# Reading a nanobody interface on a MarR-type protein

The starting design is a 126-residue nanobody modelled against an HTH marR-type domain-containing protein from Actinomycetes. Its CDR3 runs alongside a target strand, while CDR1 and CDR2 cover neighbouring helices and loops. Every structure and binding effect here is computed, not measured.

Target: MTSSASDGPSRRHWTFLTNHTHVLLCLTEGTESTVRELARRVDITERAVQMILADLVEEGYVTKTRVGRRNTYTVNPEGRLRHPLESHHTVGDLLAALR

Starting binder: QVQLQESGGGLVQPGSSLRLSCAASGFLFDYLEMHWVRQAPGKGPEWVSIINPGSGYINYATSVKGRFSISRDNPSKTLYLQMNSLRPEDSAVYYCARPKLRLGEVDVNDLSLIYRGQGTQVTVSS

Predicted complex (target, then binder):
């Protein structure tokens, strides 16, 4: 997935994983579930975080959970990865490798 | 299959403390946010607290903030609620809960959209 929120310093090289994976990691670590805190931790804009969360919710990798007036995001660890080269693995497998 | 079993409730006097426990099995507990929800007789469900998988995000309903403390132990797949300074209005059946993972949105106050156990009764009376 594109990281179109490259608004800081000069364009960086690249990373092995997209910001979708970085958001998933934050949701399962100790990071607050707010868009602001996710944006700070991943180092992208809040708008980019919102777009990533929308992608993940739409495809069933994350469930949006309403708690009063707030929302939280629950990762579905059994969702299969999207690319054919990766599709025999789940989100849980991916995150376990990175923890 | 998802199993949640609450324990630790009882009949206590105002000002007392209780510690609730919830044993979880049949799902990847370590990856999921967990909640406590309570329901008093004749009332709708009331969300009490949330803790995310890594325990870095914790929040409480205004009515219990400062008195209740949620925690989890991922190796033992156990969720806890420490309840201090109990009041008669805290009397309820307490459920530990996780959202059902589905397309769309889940409201934790809708009991049909969460997994929960049978609950544990807390009764605070003089």
């Amino acid at each position: 997935m594109t990281s179109s929120a490259s608004d800081g310093p000069s364009r960086r090289h690249w990373t092995f994983l997209t910001n979708h994976t970085h958001v998933l990691l934050c949701l399962t670590e100790g990071t607050e579930s707010t868009v602001r805190e996710l944006a700070r931790r991943v180092d992208i804009t809040e708008r980019a975080v919102q777009m990533i969360l929308a992608d993940l919710v739409e495809e069933g990798y994350v469930t949006k959970t309403r708690v009063g007036r707030r929302n939280t995001y629950t990762v579905n660890p059994e969702g299969r990865l999207r690319h054919p080269l990766e599709s025999h693995h789940t989100v849980g497998d991916l995150l376990a490798a990175l923890r | 299959q998802v199993q949640l079993q609450e324990s630790g409730g009882g009949l206590v006097q105002p000002g007392s403390s209780l510690r609730l426990s919830c044993a979880a099995s049949g799902f990847l507990f370590d990856y999921l946010e967990m909640h406590w929800v309570r329901q008093a007789p004749g009332k709708g469900p009331e969300w009490v607290s949330i803790i995310n998988p890594g325990s870095g995000y914790i929040n409480y309903a205004t009515s219990v903030k400062g008195r209740f403390s949620i925690s989890r132990d991922n190796p033992s797949k156990t969720l806890y609620l420490q309840m201090n300074s109990l009041r008669p209005e805290d009397s309820a059946v307490y459920y530990c809960a996780r959202p059902k993972l589905r397309l769309g949105e889940v409201d934790v106050n809708d009991l049909s959209l969460i997994y929960r156990g049978q609950g544990t009764q807390v009764t605070v009376s003089s």

Numbering is sequential along each chain, not by an antibody scheme. Binder Val106 and Val108 make backbone hydrogen bonds along target Lys64 to Arg66, and binder Glu105 and Asp107 form salt bridges with that arginine. Binder Tyr31 rests against target Thr28, Pro77, Leu95 and Arg99. Each step modifies the best design so far, the incumbent, and is judged against it.

## Step 1: p.Glu33His

Problem: Does p.Glu33His in CDR1 raise predicted binding?

Solution: It does, and His33 joins the incumbent. Glutamate hydrogen-bonds to target Thr72 and Thr74, whereas histidine simply rests against Thr74. Elsewhere, binder Gly104 gains a backbone hydrogen bond with target Lys64, and binder Glu105 loses its salt bridge. Perhaps stripping water from the charged Glu33 costs more than its bonds repay.

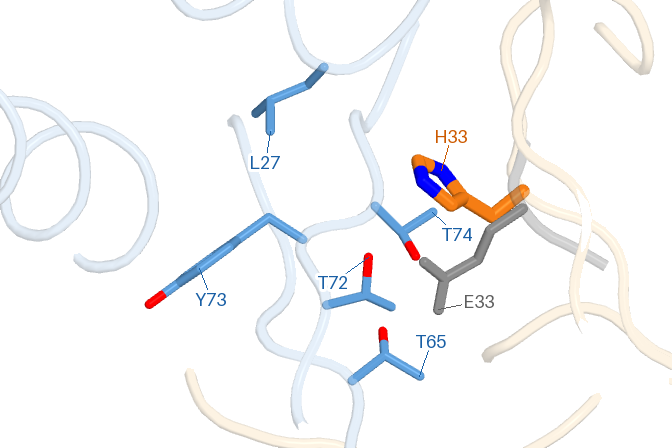
Replacement p.Glu33His near target Thr72 and Thr74, with the old side chain gray, the new one orange and target residues blue. Only one of the repeated predictions is pictured each time, with dashes for its possible hydrogen bonds; the description keeps to bonds found in a majority of the models.

## Step 2: p.Tyr57Gln and p.Glu105Met

Problem: How do p.Tyr57Gln in CDR2 and p.Glu105Met in CDR3 affect binding strength?

Solution: Predicted strength falls sharply, so the incumbent stays. The tyrosine lies against target Glu32 and the glutamate against target Lys64, but the variant cannot be placed reliably. Neither replacement can be blamed alone.

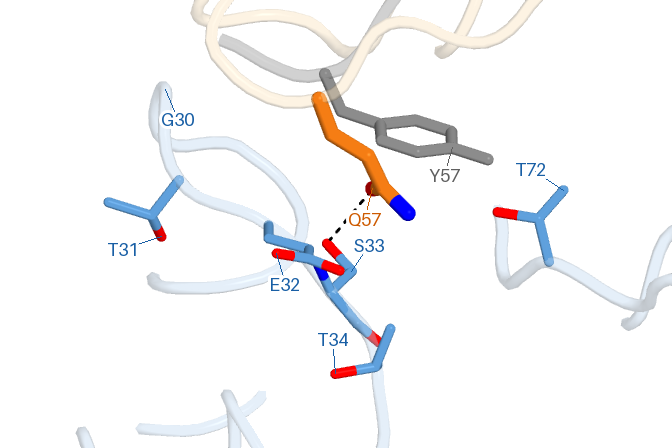
Replacement p.Tyr57Gln near target Thr31 and Glu32.

## Step 3: p.Tyr31Pro

Problem: Can I order p.Tyr31Pro without worrying about losing binding?

Solution: No, binding is predicted to drop. This CDR1 tyrosine spans target Pro77, Leu95 and Arg99, while proline reaches only Pro77. The small ring probably leaves useful surface uncovered, and may also constrain the loop.

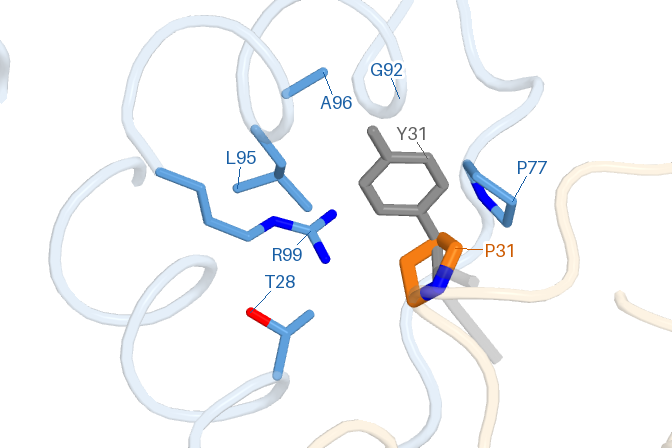
Replacement p.Tyr31Pro with target Pro77, Leu95 and Arg99.

## Step 4: p.Val106Lys

Problem: What is the expected affinity change for p.Val106Lys?

Solution: A large decrease. This CDR3 valine sits against target Thr63 and pairs its backbone with target Lys64 and Arg66. With lysine, no dependable binding arrangement emerges. A compact, branched side chain plausibly supports strand pairing better than a long, charged one.

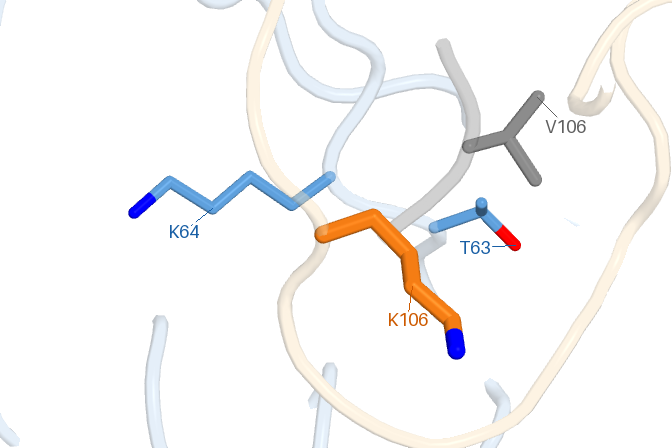
Replacement p.Val106Lys, laid onto the incumbent's pose, beside target Thr63 and Lys64.

## Step 5: p.Leu32Met

Problem: Say whether p.Leu32Met in CDR1 raises binding.

Solution: It doesn't; predicted binding is flat, and leucine stays. Both side chains touch target Pro77, suggesting that one flexible hydrophobic residue can stand in for another of similar size.

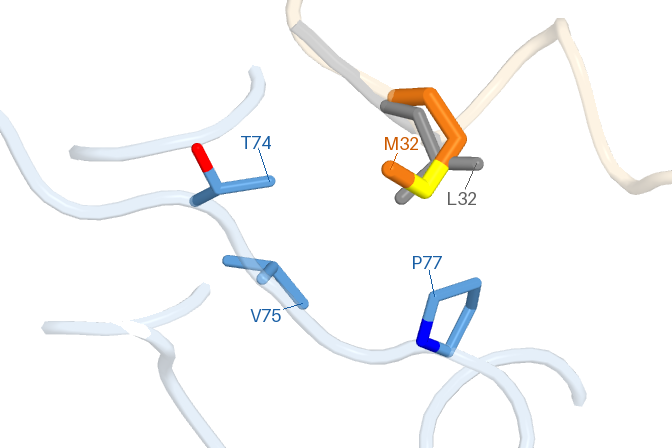
Replacement p.Leu32Met near target Thr74 and Pro77.

## Step 6: p.Gly104Lys

Problem: What impact does p.Gly104Lys in CDR3 have on binding strength?

Solution: Modelled strength increases, and Lys104 is carried forward. Lysine keeps glycine's backbone hydrogen bond with target Lys64, adds contact with target Val57 and Glu58, and forms a salt bridge with the latter. Its long hydrocarbon stem and positive tip appear to suit this partly nonpolar, partly acidic patch of helix.

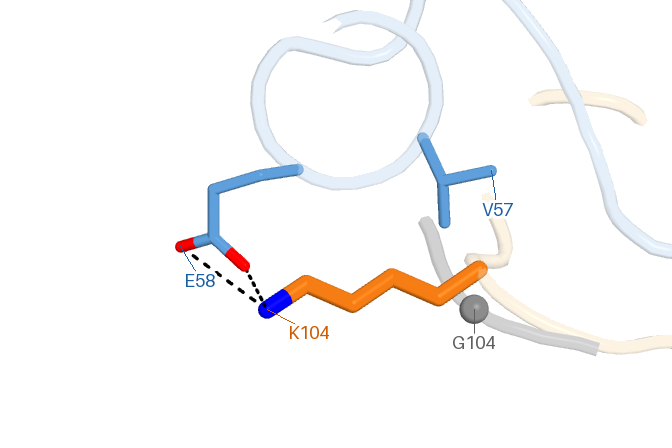
Replacement p.Gly104Lys with target Val57 and Glu58.

## Step 7: p.Asn52Ser and p.Tyr57Leu

Problem: Can I order p.Asn52Ser with p.Tyr57Leu, both in CDR2, without losing binding?

Solution: Yes, predicted binding holds steady, though the incumbent stays. Asparagine's hydrogen bond to the target Gly30 backbone gives way to a faint touch, and leucine only grazes target Thr31, where tyrosine rests. Those original contacts seem dispensable in this combination.

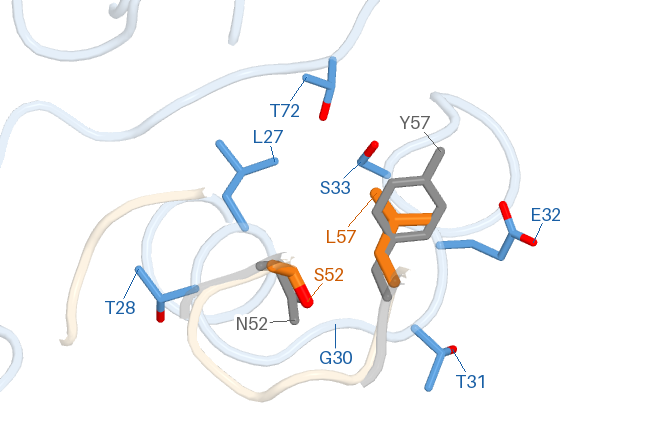
Replacements p.Asn52Ser and p.Tyr57Leu near target Gly30 and Thr31.

## Step 8: p.Gly54Thr

Problem: What affinity change is expected for p.Gly54Thr in CDR2?

Solution: None to speak of, so glycine remains. A backbone hydrogen bond with target Thr28 is exchanged for contact with target Glu29, apparently an even trade.

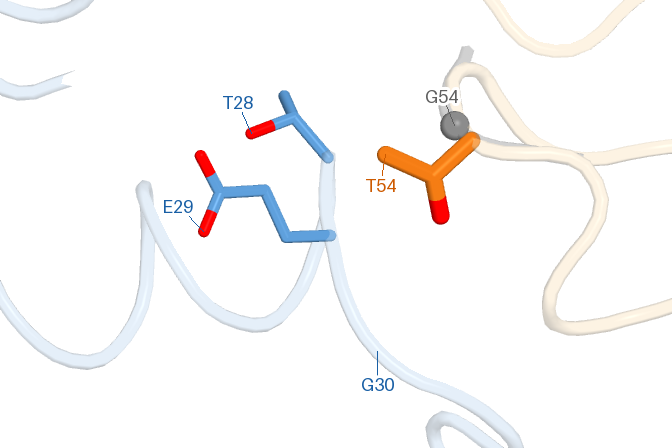
Replacement p.Gly54Thr beside target Thr28 and Glu29.

## Step 9: p.His33Glu

Problem: Does p.His33Glu raise binding now that the binder carries Lys104?

Solution: It doesn't; it lowers predicted binding. Histidine only brushes the target, and glutamate restores hydrogen bonds to target Thr72 and Thr74, although binder Gly54 loses its backbone bond with target Thr28. This agrees with step 1: additional hydrogen bonds need not pay for bringing a charge into the interface.

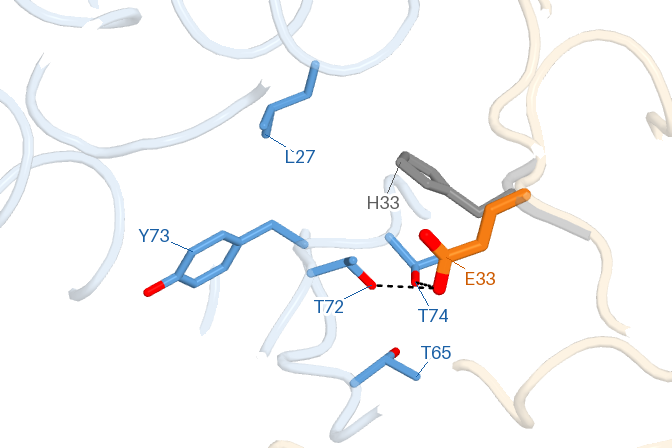
Replacement p.His33Glu with target Thr72 and Thr74.

## Step 10: p.Val106Lys

Problem: Identify the impact of p.Val106Lys on the present incumbent.

Solution: Computed binding again falls steeply. Valine still lies against target Thr63 within the paired strands, and the lysine variant again has no trustworthy placement. Lysine's benefit at binder position 104 evidently depends on its local partners.

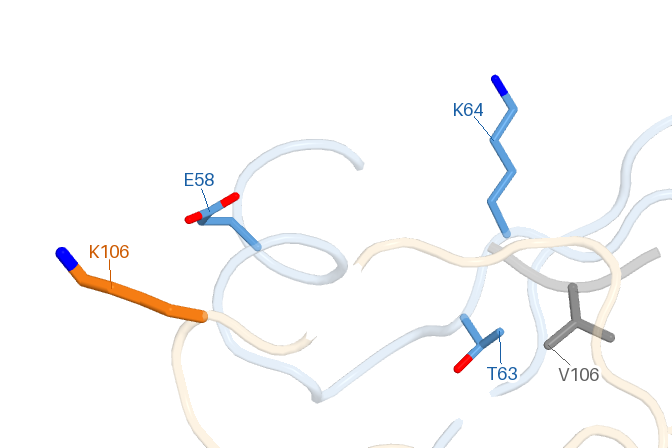
Replacement p.Val106Lys, overlaid on the incumbent's pose, near target Glu58, Thr63 and Lys64.

## Step 11: p.Leu28Phe

Problem: Can I order p.Leu28Phe in CDR1 without risking binding?

Solution: No, binding is expected to drop. Phenylalanine keeps leucine's contact with target Pro77 and also reaches target Glu78. The contacts do not explain the loss.

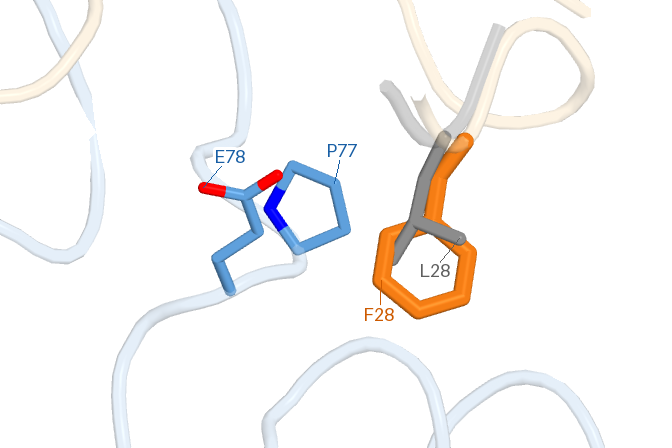
Replacement p.Leu28Phe beside target Pro77 and Glu78.

## Step 12: p.Gly56Asp

Problem: What is the expected affinity change for p.Gly56Asp in CDR2?

Solution: A decrease. Glycine skims target Gly30 and Thr31; aspartate presses against Gly30, while binder Gly54 loses its backbone bond with target Thr28. The loop may need glycine's flexibility, or an acid may be unwelcome near target Glu29 and Glu32.

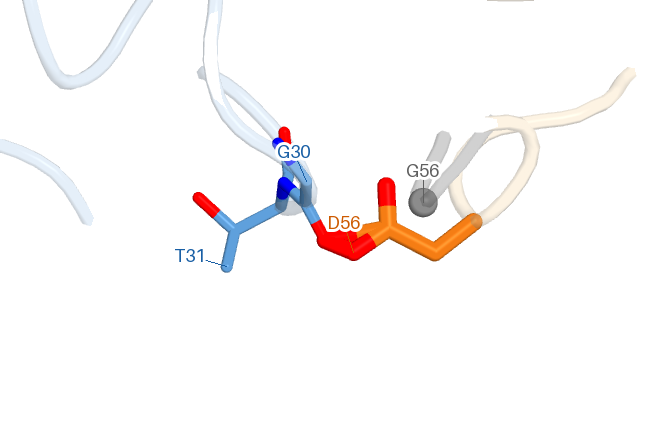
Replacement p.Gly56Asp near target Gly30 and Thr31.

## Step 13: p.Asn59Tyr

Problem: Say whether p.Asn59Tyr in CDR2 raises binding.

Solution: It doesn't; modelled binding is level, and asparagine stays. Asparagine scarcely reaches target Arg70, whereas tyrosine lies against both Arg70 and target Val67. However, binder Asn52 and Gly54 lose their hydrogen bonds to the target backbone, which may cancel the gains.

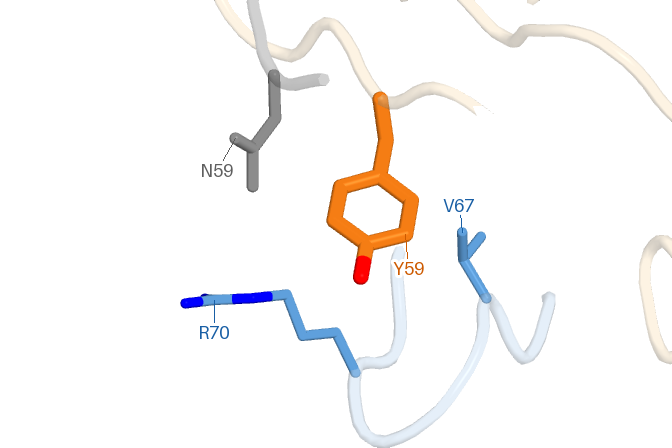
Replacement p.Asn59Tyr with target Val67 and Arg70.

## Step 14: p.Asn52Ser and p.Lys100Asn

Problem: How do p.Asn52Ser in CDR2 and p.Lys100Asn in CDR3 affect binding strength?

Solution: Predicted strength increases, and both enter the incumbent. Serine nestles against target Gly30 instead of hydrogen-bonding to it, and binder position 100 only grazes target Thr63 either way. Meanwhile, binder Tyr31 gains a hydrogen bond to the target Gly92 backbone, and binder Leu32 reaches target Thr74. Better seating of CDR1 may explain the gain, but the credit belongs to the pair.

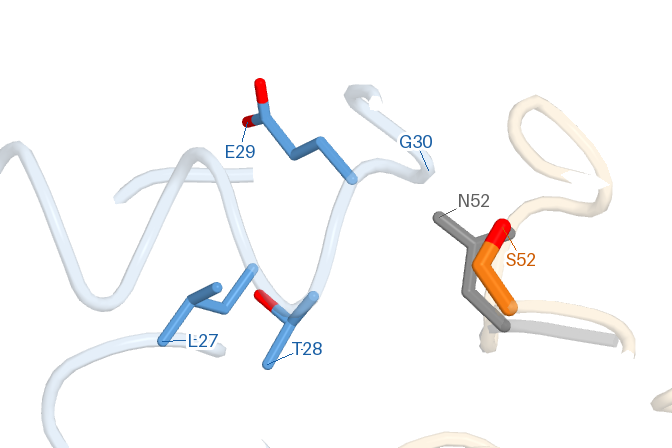
Replacement p.Asn52Ser beside target Glu29 and Gly30.

## Step 15: p.Ile50Leu and p.Leu101Glu

Problem: Can I order p.Ile50Leu in CDR2 with p.Leu101Glu in CDR3 without losing binding?

Solution: No, predicted binding drops heavily. Binder position 50 shifts from target Thr72 to Val67, while binder position 101 keeps target Asn76 but loses Thr74. Giving up nonpolar cover on these threonines and adding a charge could both hurt; their effects are not separated here.

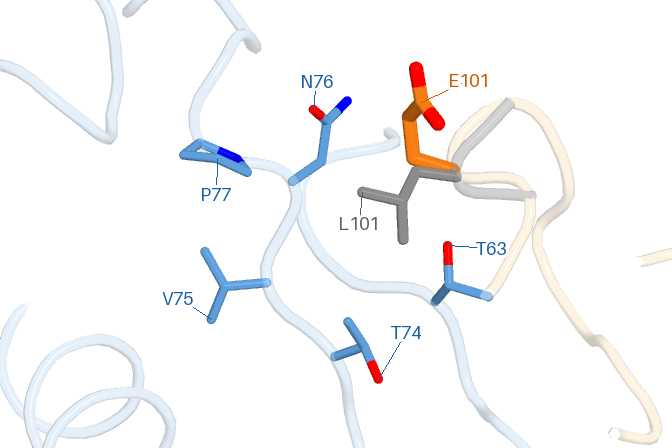
Replacement p.Leu101Glu near target Thr74 and Asn76.

## Step 16: p.Leu32Phe and p.His33Trp

Problem: What affinity change is expected for p.Leu32Phe with p.His33Trp in CDR1?

Solution: A large decrease. Phenylalanine retains leucine's contacts with target Thr74 and Pro77. Where histidine touches lightly, tryptophan leans on target Thr72 and Thr74 and hydrogen-bonds to the target Leu27 backbone. Yet binder Pro53 leaves target Thr28, so the larger rings together may wedge the surfaces apart.

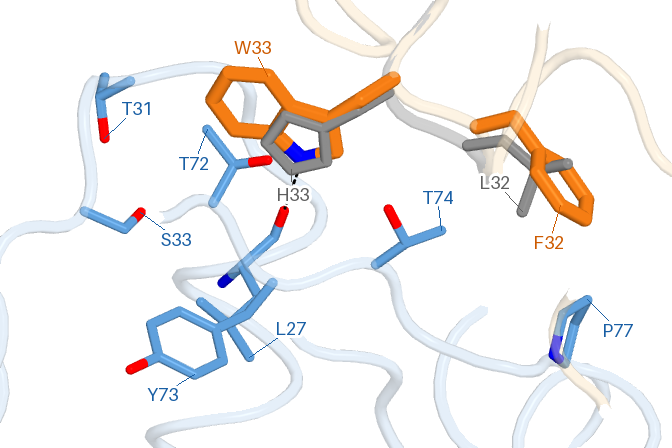
Replacements p.Leu32Phe and p.His33Trp with target Leu27, Thr72, Thr74 and Pro77.

## Step 17: p.Leu32Trp

Problem: Does p.Leu32Trp alone raise binding?

Solution: It doesn't; it greatly lowers computed binding. Tryptophan keeps target Pro77 but trades Thr74 for Glu78. Binder Leu28 loses target Pro77, and binder Tyr31 loses both target Leu95 and its bond to target Gly92. Since methionine is tolerated, the likely trouble is rigid bulk displacing CDR1 neighbours.

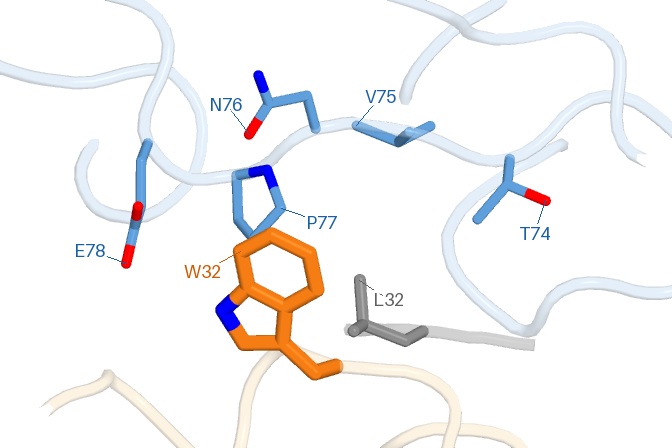
Replacement p.Leu32Trp near target Thr74, Pro77 and Glu78.

## Step 18: p.Tyr31Asp

Problem: What impact does p.Tyr31Asp in CDR1 have on binding strength?

Solution: Predicted strength decreases. Tyrosine covers target Pro77, Gly92 and Leu95 and bonds to the Gly92 backbone; aspartate touches only Pro77. Like proline, it seems too short to span this patch.

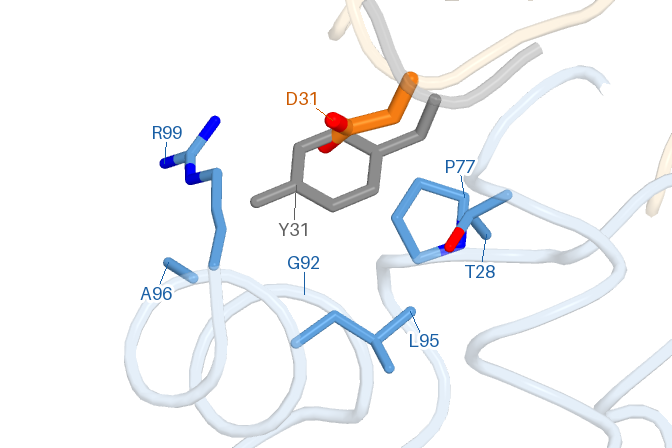
Replacement p.Tyr31Asp with target Pro77, Gly92 and Leu95.

## The resulting design

The best design comes from step 14 and carries p.Glu33His, p.Asn52Ser, p.Lys100Asn and p.Gly104Lys. It is predicted to bind far better than the start, with a confidently modelled interface.

Final binder: QVQLQESGGGLVQPGSSLRLSCAASGFLFDYLHMHWVRQAPGKGPEWVSIISPGSGYINYATSVKGRFSISRDNPSKTLYLQMNSLRPEDSAVYYCARPNLRLKEVDVNDLSLIYRGQGTQVTVSS

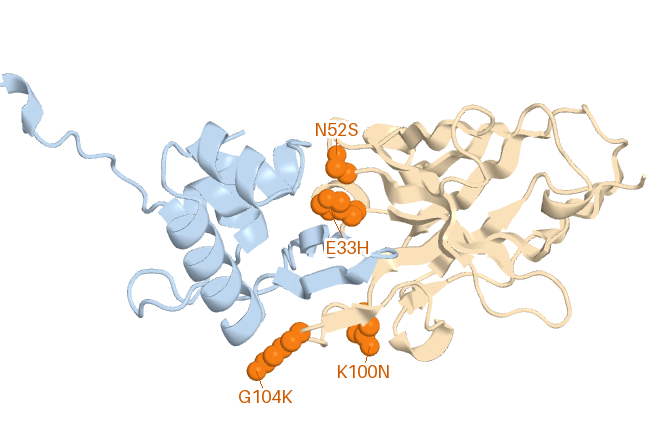
The whole final complex, with the target pale blue, the binder pale orange and side chains that differ from the start as orange spheres.

## What does this target want?

The predictions favor a CDR3 whose backbone, at positions 104, 106 and 108, pairs with target Lys64 and Arg66. They prefer compact valine at binder position 106 and lysine at 104, within reach of target Glu58. Binder Asp107 also forms a salt bridge with target Arg66, though no step tests it.

In CDR1, they favor moderately sized nonpolar residues at 28 and 32 around target Pro77, tyrosine at binder position 31 reaching the target's Gly92 and Leu95, and histidine over glutamate at binder position 33. Binder Ile50 and Leu101, covering target Thr72 and Thr74, are supported only as a pair, as are binder Ser52 and Asn100. CDR2 tolerates some variation at 54 and 59, but glycine beats aspartate at 56.

On the binder, the predictions argue against lysine at 106, short side chains at 31, acids at 31, 33 or 56, and bulky aromatics at 28 or 32, even when these make new contacts.